Side-chain replacements in a nanobody directed at a DUF3088 family protein

The target was a DUF3088 family protein from Gammaproteobacteria, with the sequence: MPKPQLFLLTPGYGESENQFCPDCALVEGFFVYQPALKAMVDFHYIAFTRPRAPLVQLLGEALQNSPALVFPEGIYPEGVPVADSGRAYLNDGRAICTWLGNQAKGLIPS

Its site consisted mostly of strands and loops, with a small helical part. The binder was a nanobody (VHH), with the starting sequence: QVQLVESGGGLVQAGGSLRLSCAASGFSVSTNRVGWYRQAPGKQRELVAAILPDDSLKYADFVEGRFTISRGNAKNTVYLQMNSLSVEDTAVYYCATMRRIGKYRFQPYWGQGTQVTVSS

Folding the sequences together gives this model.
């Protein structure tokens, strides 16, 4: 069974290469607290600069916000929105962590 | 009020057949995407088959020609004919329509589900 694909922005972007995505850091912190849950997803680190080609390919040009969790083709978890491409996804760090934590019966963000 | 009510589930022996019905109200099955999905214990809900407003059909790979989706516009109902059933087809079957919730995204609107149990 394929795993959901988790897309995170590689830190160290911006003109001085000193910026990171706070929403992605929330997701990274979730896995720091619960390292066994890393097995639930395939990790993909992508550049800040648009176009973010893997997200464009999976979700379309309008849905490039990151972090993003993209579910396998044909999988429609309850309560998860679906892009025009037909793929179910989450693109909010709290929503991603809440979904993963609930599936694992583990910790979720407040 | 959009409503979808599944029926036709039950217990069937492997190799057998079932016909599921999804009675829709509050929208027309002829002008909206309607699909059948299934969820086995411990798994996520997955597409089985869909019929689109242009009458094109989609089937999951695991269907392998065994299932047929169709609609009866006069009854505002979508059907799933399931043949050659195996134990792996045991699941709750849901019908759903896709509701637009933003410019580029949809939310599936689910029925209550009907249990299909295939015994060997």
């Amino acid at each position: 069974m394929p795993k959901p694909q988790l897309f995170l922005l590689t830190p160290g972007y911006g003109e001085s290469e000193n910026q990171f995505c706070p929403d992605c850091a929330l997701v990274e912190g979730f896995f720091v607290y619960q390292p066994a849950l890393k097995a639930m997803v395939d990790f993909h680190y992508i550049a800040f600069t648009r176009p973010r080609a893997p997200l464009v390919q999976l979700l379309g040009e309008a849905l490039q916000n990151s972090p993003a969790l993209v579910f396998p083709e044909g999988i429609y978890p309850e309560g998860v929105p679906v892009a025009d491409s037909g793929r179910a996804y989450l693109n909010d760090g709290r929503a991603i962590c809440t979904w993963l934590g609930n599936q694992a019966k583990g910790l979720i963000p407040s | 009020q959009v409503q979808l009510v599944e029926s036709g589930g039950g217990l069937v022996q492997a190799g057998g057949s079932l016909r599921l019905s999804c009675a829709a109200s509050g929208f027309s099955v002829s002008t909206n995407r309607v699909g059948w999905y299934r969820q086995a214990p411990g798994k996520q809900r997955e597409l089985v088959a869909a019929i689109l407003p242009d009458d094109s059909l989609k089937y999951a790979d695991f269907v392998e020609g065994r299932f047929t989706i169709s609609r009866g516009n006069a009854k505002n109902t979508v059907y799933l004919q399931m043949n050659s059933l195996s134990v792996e087809d045991t699941a709750v079957y849901y019908c759903a329509t896709m509701r637009r919730i933003g410019k580029y995204r949809f939310q599936p609107y689910w029925g209550q589900g009907t249990q299909v149990t295939v015994s060997s």

Residues were numbered sequentially along each chain, not by an antibody scheme. All structures and outcomes were computed, and none was confirmed by experiment.

In the starting model, the binder's framework residues Tyr37, Leu47 and Trp110 gathered around target Tyr76. Binder Arg45 and Leu47 made backbone hydrogen bonds with target Tyr76 and Gly74, respectively, and Arg45 also formed a salt bridge with target Glu78. Binder Gln44 lay against target Ile75 and Trp99 and hydrogen-bonded to target Gln103. The remaining contacts came from the binder's third complementarity-determining loop (CDR3). Each mutant was made from, and compared with, the best design so far, called the incumbent.

M98W replaced binder Met98, which rested on target Tyr76 and Val82. With this modification, predicted affinity fell sharply. The mutant could not be placed reliably on the target, so no new contacts could be read. The rigid indole may have been hard to fit into this version of the loop.

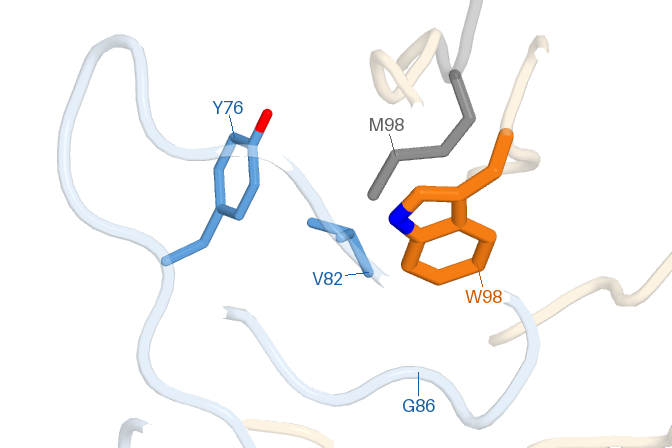
M98W beside target Tyr76, Val82 and Gly86, with the old side chain in gray, the new one in orange and target residues in blue. Here and below, any dashes link polar atoms that lie close in one sampled model; the text goes by what most predictions agree on, which may be fewer bonds.

R100N replaced binder Arg100, the salt-bridge partner of target Asp84. Scoring suggested much poorer binding, and the model settled on no dependable complex. Asparagine is shorter than arginine and uncharged, so loss of the ion pair was the likely cause.

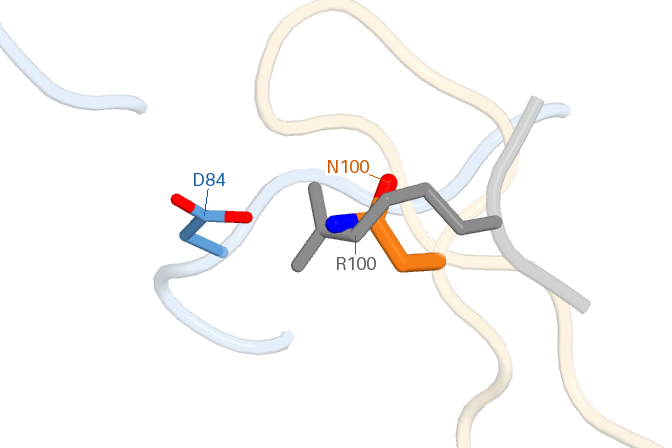
R100N beside target Asp84.

P108L exchanged binder Pro108, which sat against target Val82, for leucine. The modelled interface was plausibly far less stable, and its geometry was uncertain. Leucine is also nonpolar but leaves the backbone freer, which suggested that proline's ring mattered for shaping the loop as well as for touching the target.

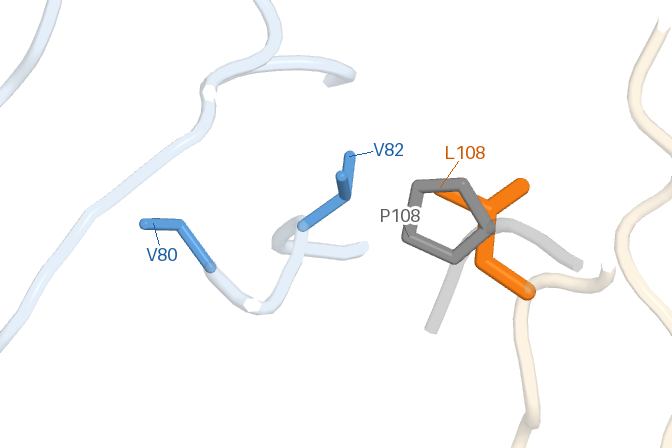
P108L laid onto the earlier design's pose, with target Val80 and Val82.

I101F put an aromatic ring in place of binder Ile101, which only grazed target Pro81. Expected affinity dropped steeply, and no binding arrangement was predicted with confidence. So marginal a contact did not explain the loss; an effect on the loop's own conformation was one possibility.

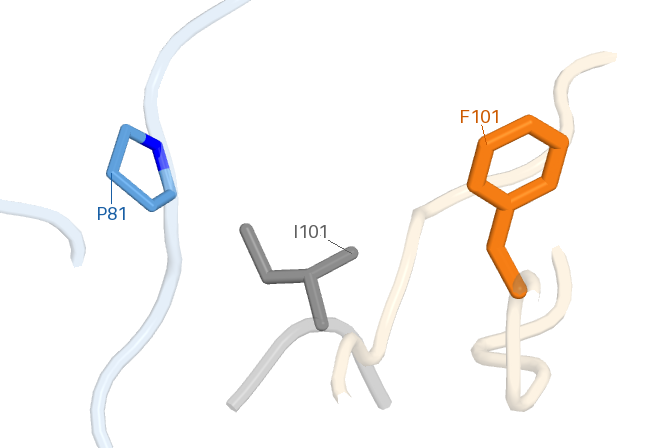
I101F laid onto the earlier design's pose, with target Pro81.

K103R+Y104G altered two neighbours. Binder Lys103 scarcely reached target Asp84, while binder Tyr104 lay on target Ala62 and shared a backbone hydrogen bond with Asp84. Scoring predicted better binding, and this mutant became the incumbent. Gly104 kept the backbone bond, Arg103 took over the contact with Ala62, and binder Arg105 came to rest on target Leu63. Glycine's flexibility may have let the loop settle differently, although the two replacements could not be credited separately.

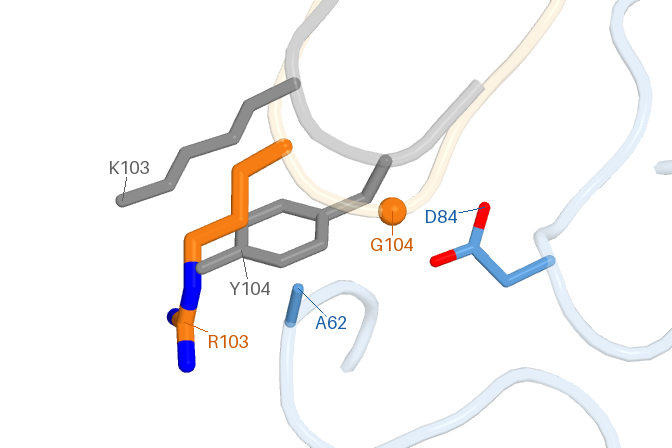
K103R+Y104G beside target Ala62 and Asp84.

M98W+Q107E changed binder Met98, still on target Tyr76 and Val82, and binder Gln107, which now skimmed target Gly79, Val80 and Pro81. The computed interface was plausibly much less stable, with no trustworthy structure to inspect. Tryptophan may again have fitted poorly, or the added negative charge may have been unwelcome at a site bearing target Glu78 and Asp84.

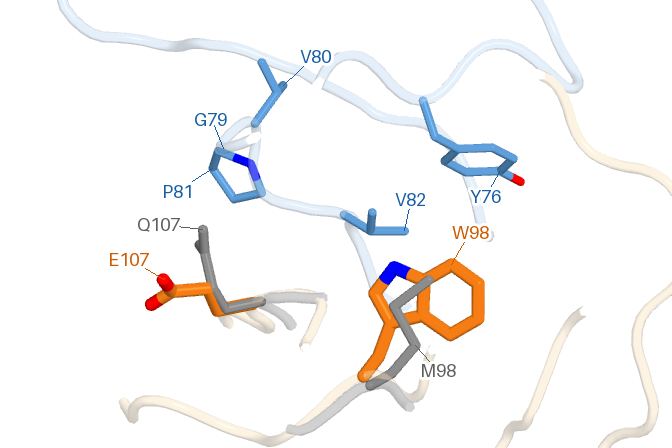
M98W+Q107E beside target Tyr76, Gly79, Val80, Pro81 and Val82.

M98F+F106Y replaced the same methionine together with binder Phe106, which leaned on target Asp84 and made a backbone hydrogen bond with target Val82. Predicted affinity fell a long way, and the binder's placement was unresolved. Either the stiff ring at position 98 or the extra hydroxyl at 106 could have been responsible.

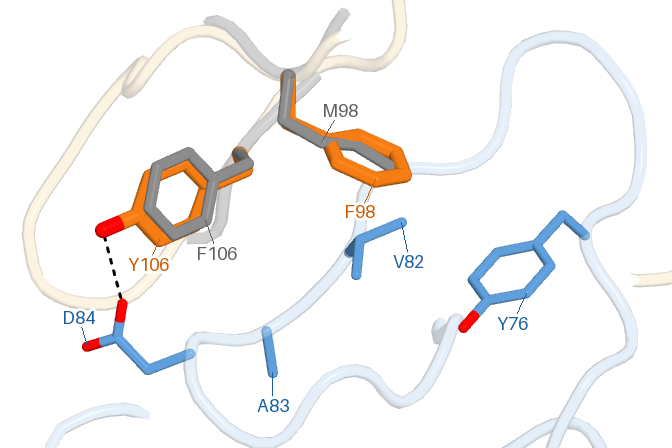
M98F+F106Y beside target Tyr76, Val82, Ala83 and Asp84.

G104H added a side chain to binder Gly104, whose contact was its backbone hydrogen bond with target Asp84. The calculation suggested poorer binding. His104 touched target Ala62 and Leu63 and hydrogen-bonded to Asp84, but binder Arg103, Arg105 and Leu47 lost their packing on target Ala62, Leu63 and Tyr76, respectively. Histidine appeared to gain its contacts by displacing its neighbours, at a net cost.

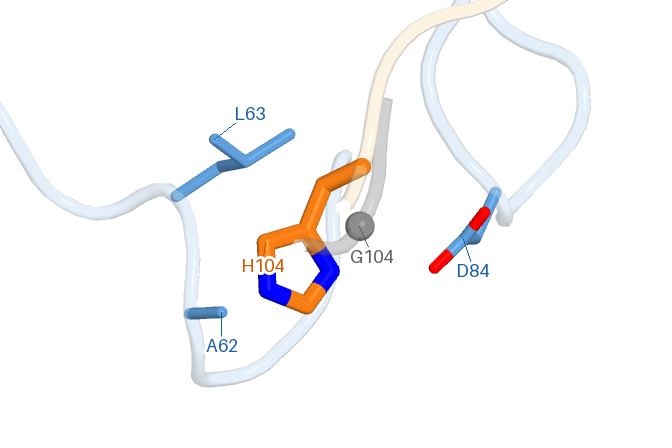
G104H beside target Ala62, Leu63 and Asp84.

R103M+Q107V put nonpolar residues in place of binder Arg103, which lay on target Ala62, and binder Gln107, at the fringe of target Gly79 to Pro81. In the model, the interface was plausibly far less stable. No reliable complex emerged, so the contacts offered no explanation, and neither replacement could be singled out.

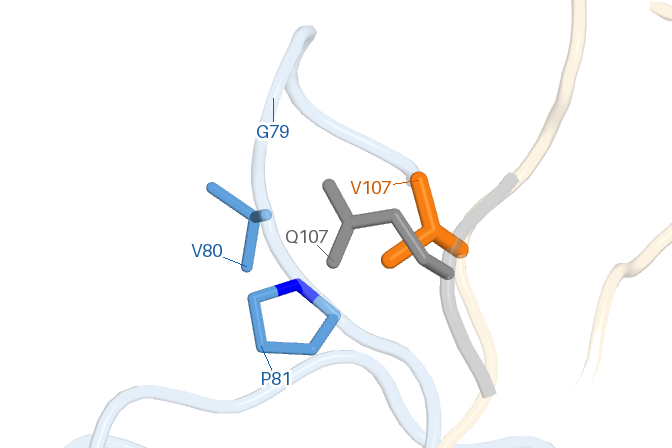
Q107V beside target Gly79, Val80 and Pro81.

Q107I changed only binder Gln107, with its faint contacts to target Gly79, Val80 and Pro81. Predicted affinity held about steady, and the incumbent was retained. Ile107 brushed the same residues just as lightly. Binder Arg105 gained a hydrogen bond to target Tyr89 and binder Phe106 gained packing on target Val82, without evident benefit. The side chain at 107 probably contributed little directly.

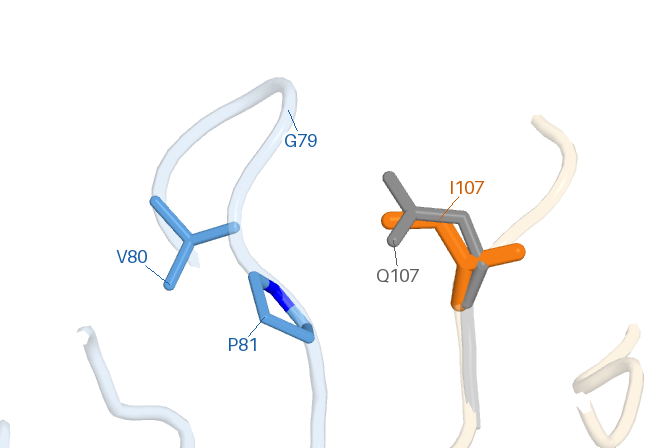
Q107I beside target Gly79, Val80 and Pro81.

R105T shortened binder Arg105, which lay against target Leu63 and Tyr89. Scoring predicted much better binding, and the replacement was carried forward. Thr105 packed against Tyr89 and hydrogen-bonded both to that residue and to the backbone of target Val82. A short side chain with a hydroxyl probably suited this spot because it could reach nearby polar groups while giving up less freedom of movement than arginine.

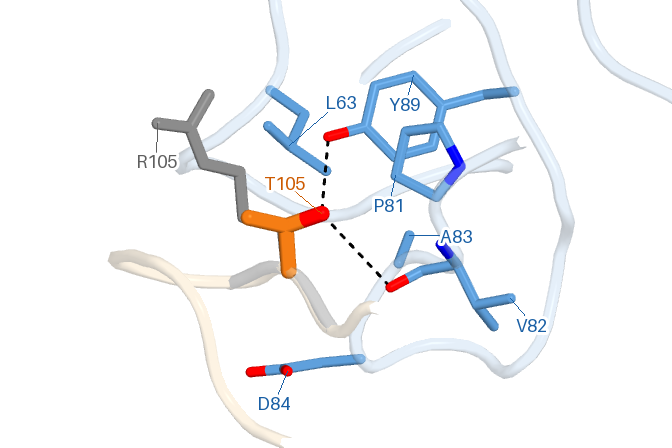
R105T beside target Leu63, Pro81, Val82, Ala83, Asp84 and Tyr89.

G104V+T105W enlarged binder Gly104, backbone-bonded to target Asp84, and binder Thr105, hydrogen-bonded to target Val82 and Tyr89. The predicted interface was plausibly much less stable. The binder took up a different pose, in which Val104 met target Pro81, while Trp105 lay on Val82, paired with its backbone and hydrogen-bonded to Asp84. The added bulk was probably incompatible with the previous arrangement.

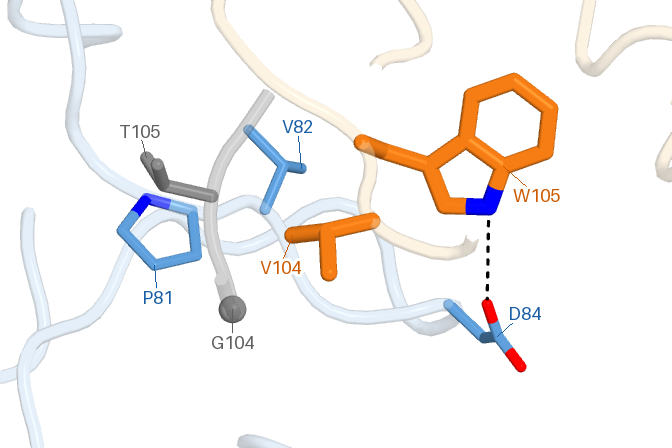
G104V+T105W with the old binder laid onto the new pose, beside target Pro81, Val82 and Asp84.

R103V+G104N replaced binder Arg103, on target Ala62, and binder Gly104, paired with the backbone of target Asp84. Computed affinity declined sharply. Val103 only brushed target Ala62 and Leu63, while Asn104 kept the backbone bond and moved onto Ala62. Binder Thr105 lost its hydrogen bond to target Val82. As with histidine, a side chain at 104 may have disturbed its neighbours, though removal of the arginine could also have mattered.

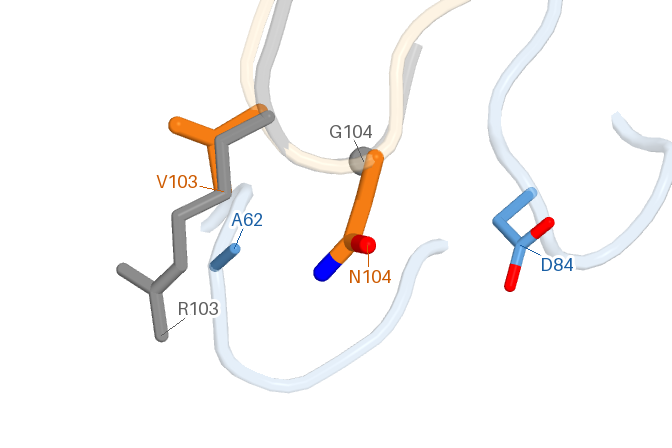
R103V+G104N beside target Ala62 and Asp84.

P108E placed an acidic residue where binder Pro108 met target Val82. Scoring pointed to far poorer predicted binding, and the complex was ill defined. Glutamate, like leucine, removed the ring's restraint on the backbone, which may have been the shared cause. A charge would also be a poor partner for valine.

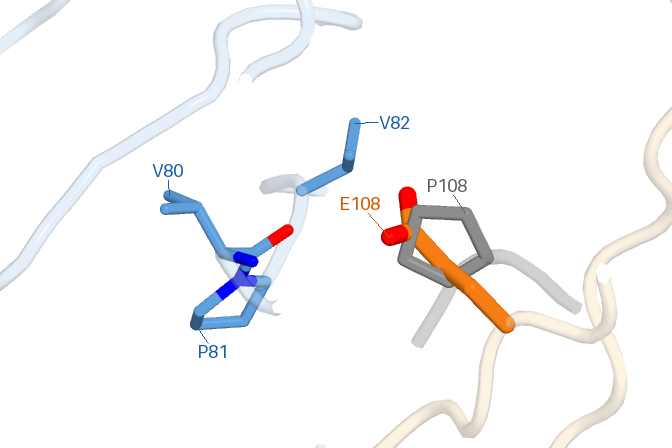
P108E laid onto the earlier design's pose, with target Val80, Pro81 and Val82.

M98W was next applied to the current incumbent, in which binder Met98 packed only against target Val82. The modelled interface was plausibly more stable, and this mutant became the incumbent. Trp98 spanned target Tyr76, Val82 and Gly86, its broad ring presumably covering more surface than methionine. The same replacement had fared very badly in the starting design, so its value evidently depended on the changes at binder positions 103 to 105, which may have seated the loop in a way that accommodated the indole.

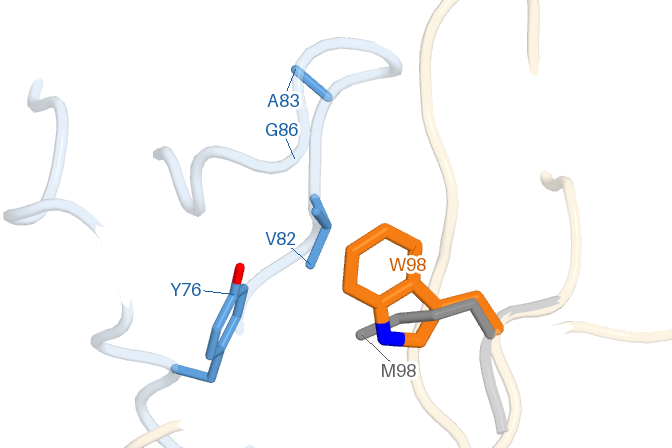
M98W beside target Tyr76, Val82, Ala83 and Gly86.

R103A+P108F truncated binder Arg103, which touched target Ala62, and enlarged binder Pro108, which touched target Val82. Expected affinity fell steeply, and the model gave no credible placement. The result matched the earlier removals of proline, although the lost arginine could have contributed.

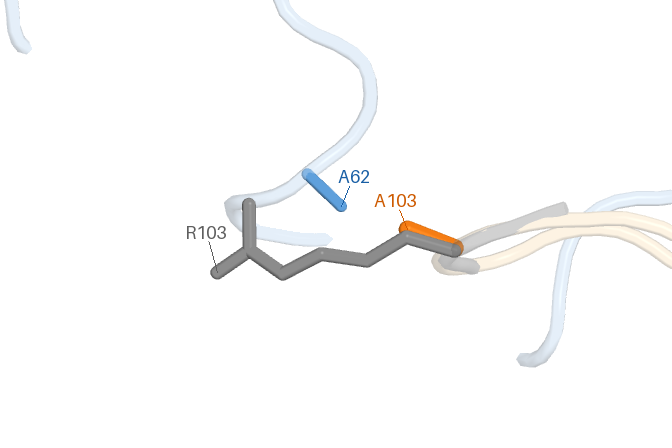
R103A beside target Ala62.

T105I replaced binder Thr105, which in this incumbent lay against target Leu63 and Tyr89 and hydrogen-bonded to Tyr89 and the target Val82 backbone. The calculation suggested poorer binding. Ile105 retained only the contact with Leu63. Since isoleucine is branched like threonine but has no hydroxyl, the hydrogen bonds were the likely source of threonine's advantage.

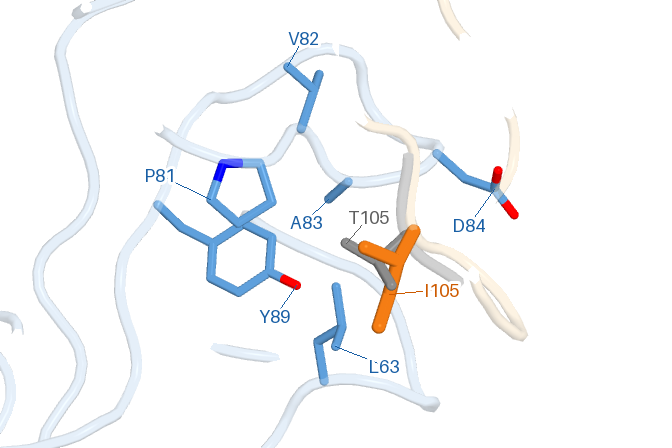
T105I beside target Leu63, Pro81, Val82, Ala83, Asp84 and Tyr89.

W98F+P108L changed binder Trp98, which covered target Tyr76, Val82 and Gly86, and binder Pro108, also on Val82. The computed interface was plausibly far less stable. Phe98 reached only Val82, Leu108 touched Tyr76 and Val82, and binder Gln44 gained a contact with target Pro77. The added contacts apparently did not make up for the smaller ring, the freer backbone, or both.

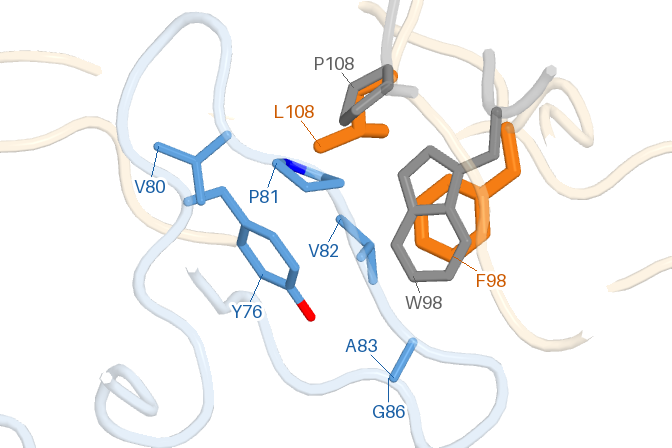
W98F+P108L beside target Tyr76, Val80, Pro81, Val82, Ala83 and Gly86.

W98V+F106I put branched aliphatic residues in place of binder Trp98, on target Tyr76, Val82 and Gly86, and binder Phe106, which rested on target Asp84 and paired with the Val82 backbone. Predicted affinity dropped greatly, leaving no dependable structure. Loss of aromatic surface was a reasonable explanation, but it could not be assigned to either position.

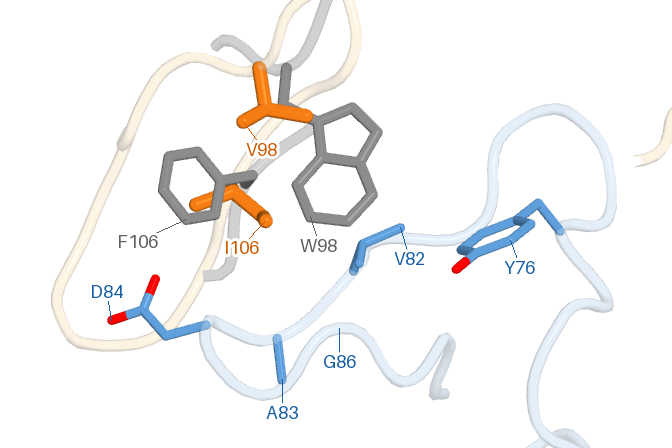
W98V+F106I beside target Tyr76, Val82, Ala83, Asp84 and Gly86.

The best design overall carried M98W+K103R+Y104G+R105T. It ranked far above the start in predicted binding, and its interface was modelled with confidence. Its sequence was: QVQLVESGGGLVQAGGSLRLSCAASGFSVSTNRVGWYRQAPGKQRELVAAILPDDSLKYADFVEGRFTISRGNAKNTVYLQMNSLSVEDTAVYYCATWRRIGRGTFQPYWGQGTQVTVSS

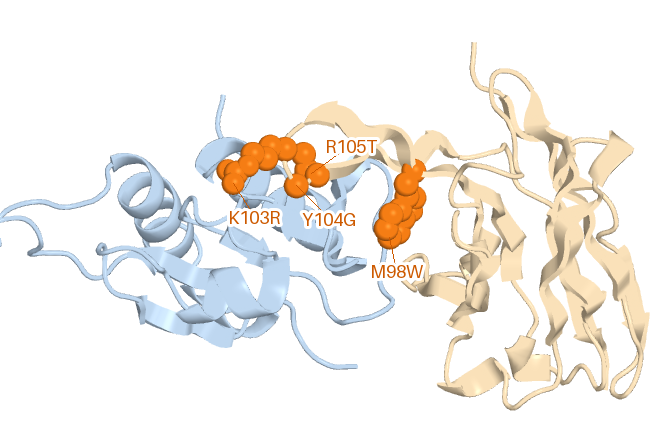
The whole final complex, with the target in pale blue, the binder in pale orange and the side chains that differ from the start as orange spheres.

Taken together, the predictions favored a binder that surrounded target Tyr76 with framework residues and ran CDR3 along target Val82 to Asp84, held by backbone hydrogen bonds from binder positions 104 and 106. The framework contacts came from binder Tyr37, Gln44, Arg45, Leu47 and Trp110, which were never varied. Within CDR3, the preferred residues were arginine at 100 to pair with target Asp84, glycine at 104, apparently to leave its neighbours room, threonine at 105 to hydrogen-bond with target Val82 and Tyr89, and proline at 108 against Val82. Tryptophan was favored at binder position 98, but only in the loop that already held Arg103, Gly104 and Thr105. Binder Arg103 on target Ala62 and binder Phe106 on target Asp84 were best retained, although neither was tested alone, whereas position 107 accepted isoleucine as readily as glutamine.

The predictions disfavored trading the binder's Arg100 for a short neutral residue, adding a side chain at 104, removing the hydroxyl at 105, giving up Pro108, or placing phenylalanine at 101. Extra contacts were no advantage in these models when they came at the expense of neighbouring packing or hydrogen bonds.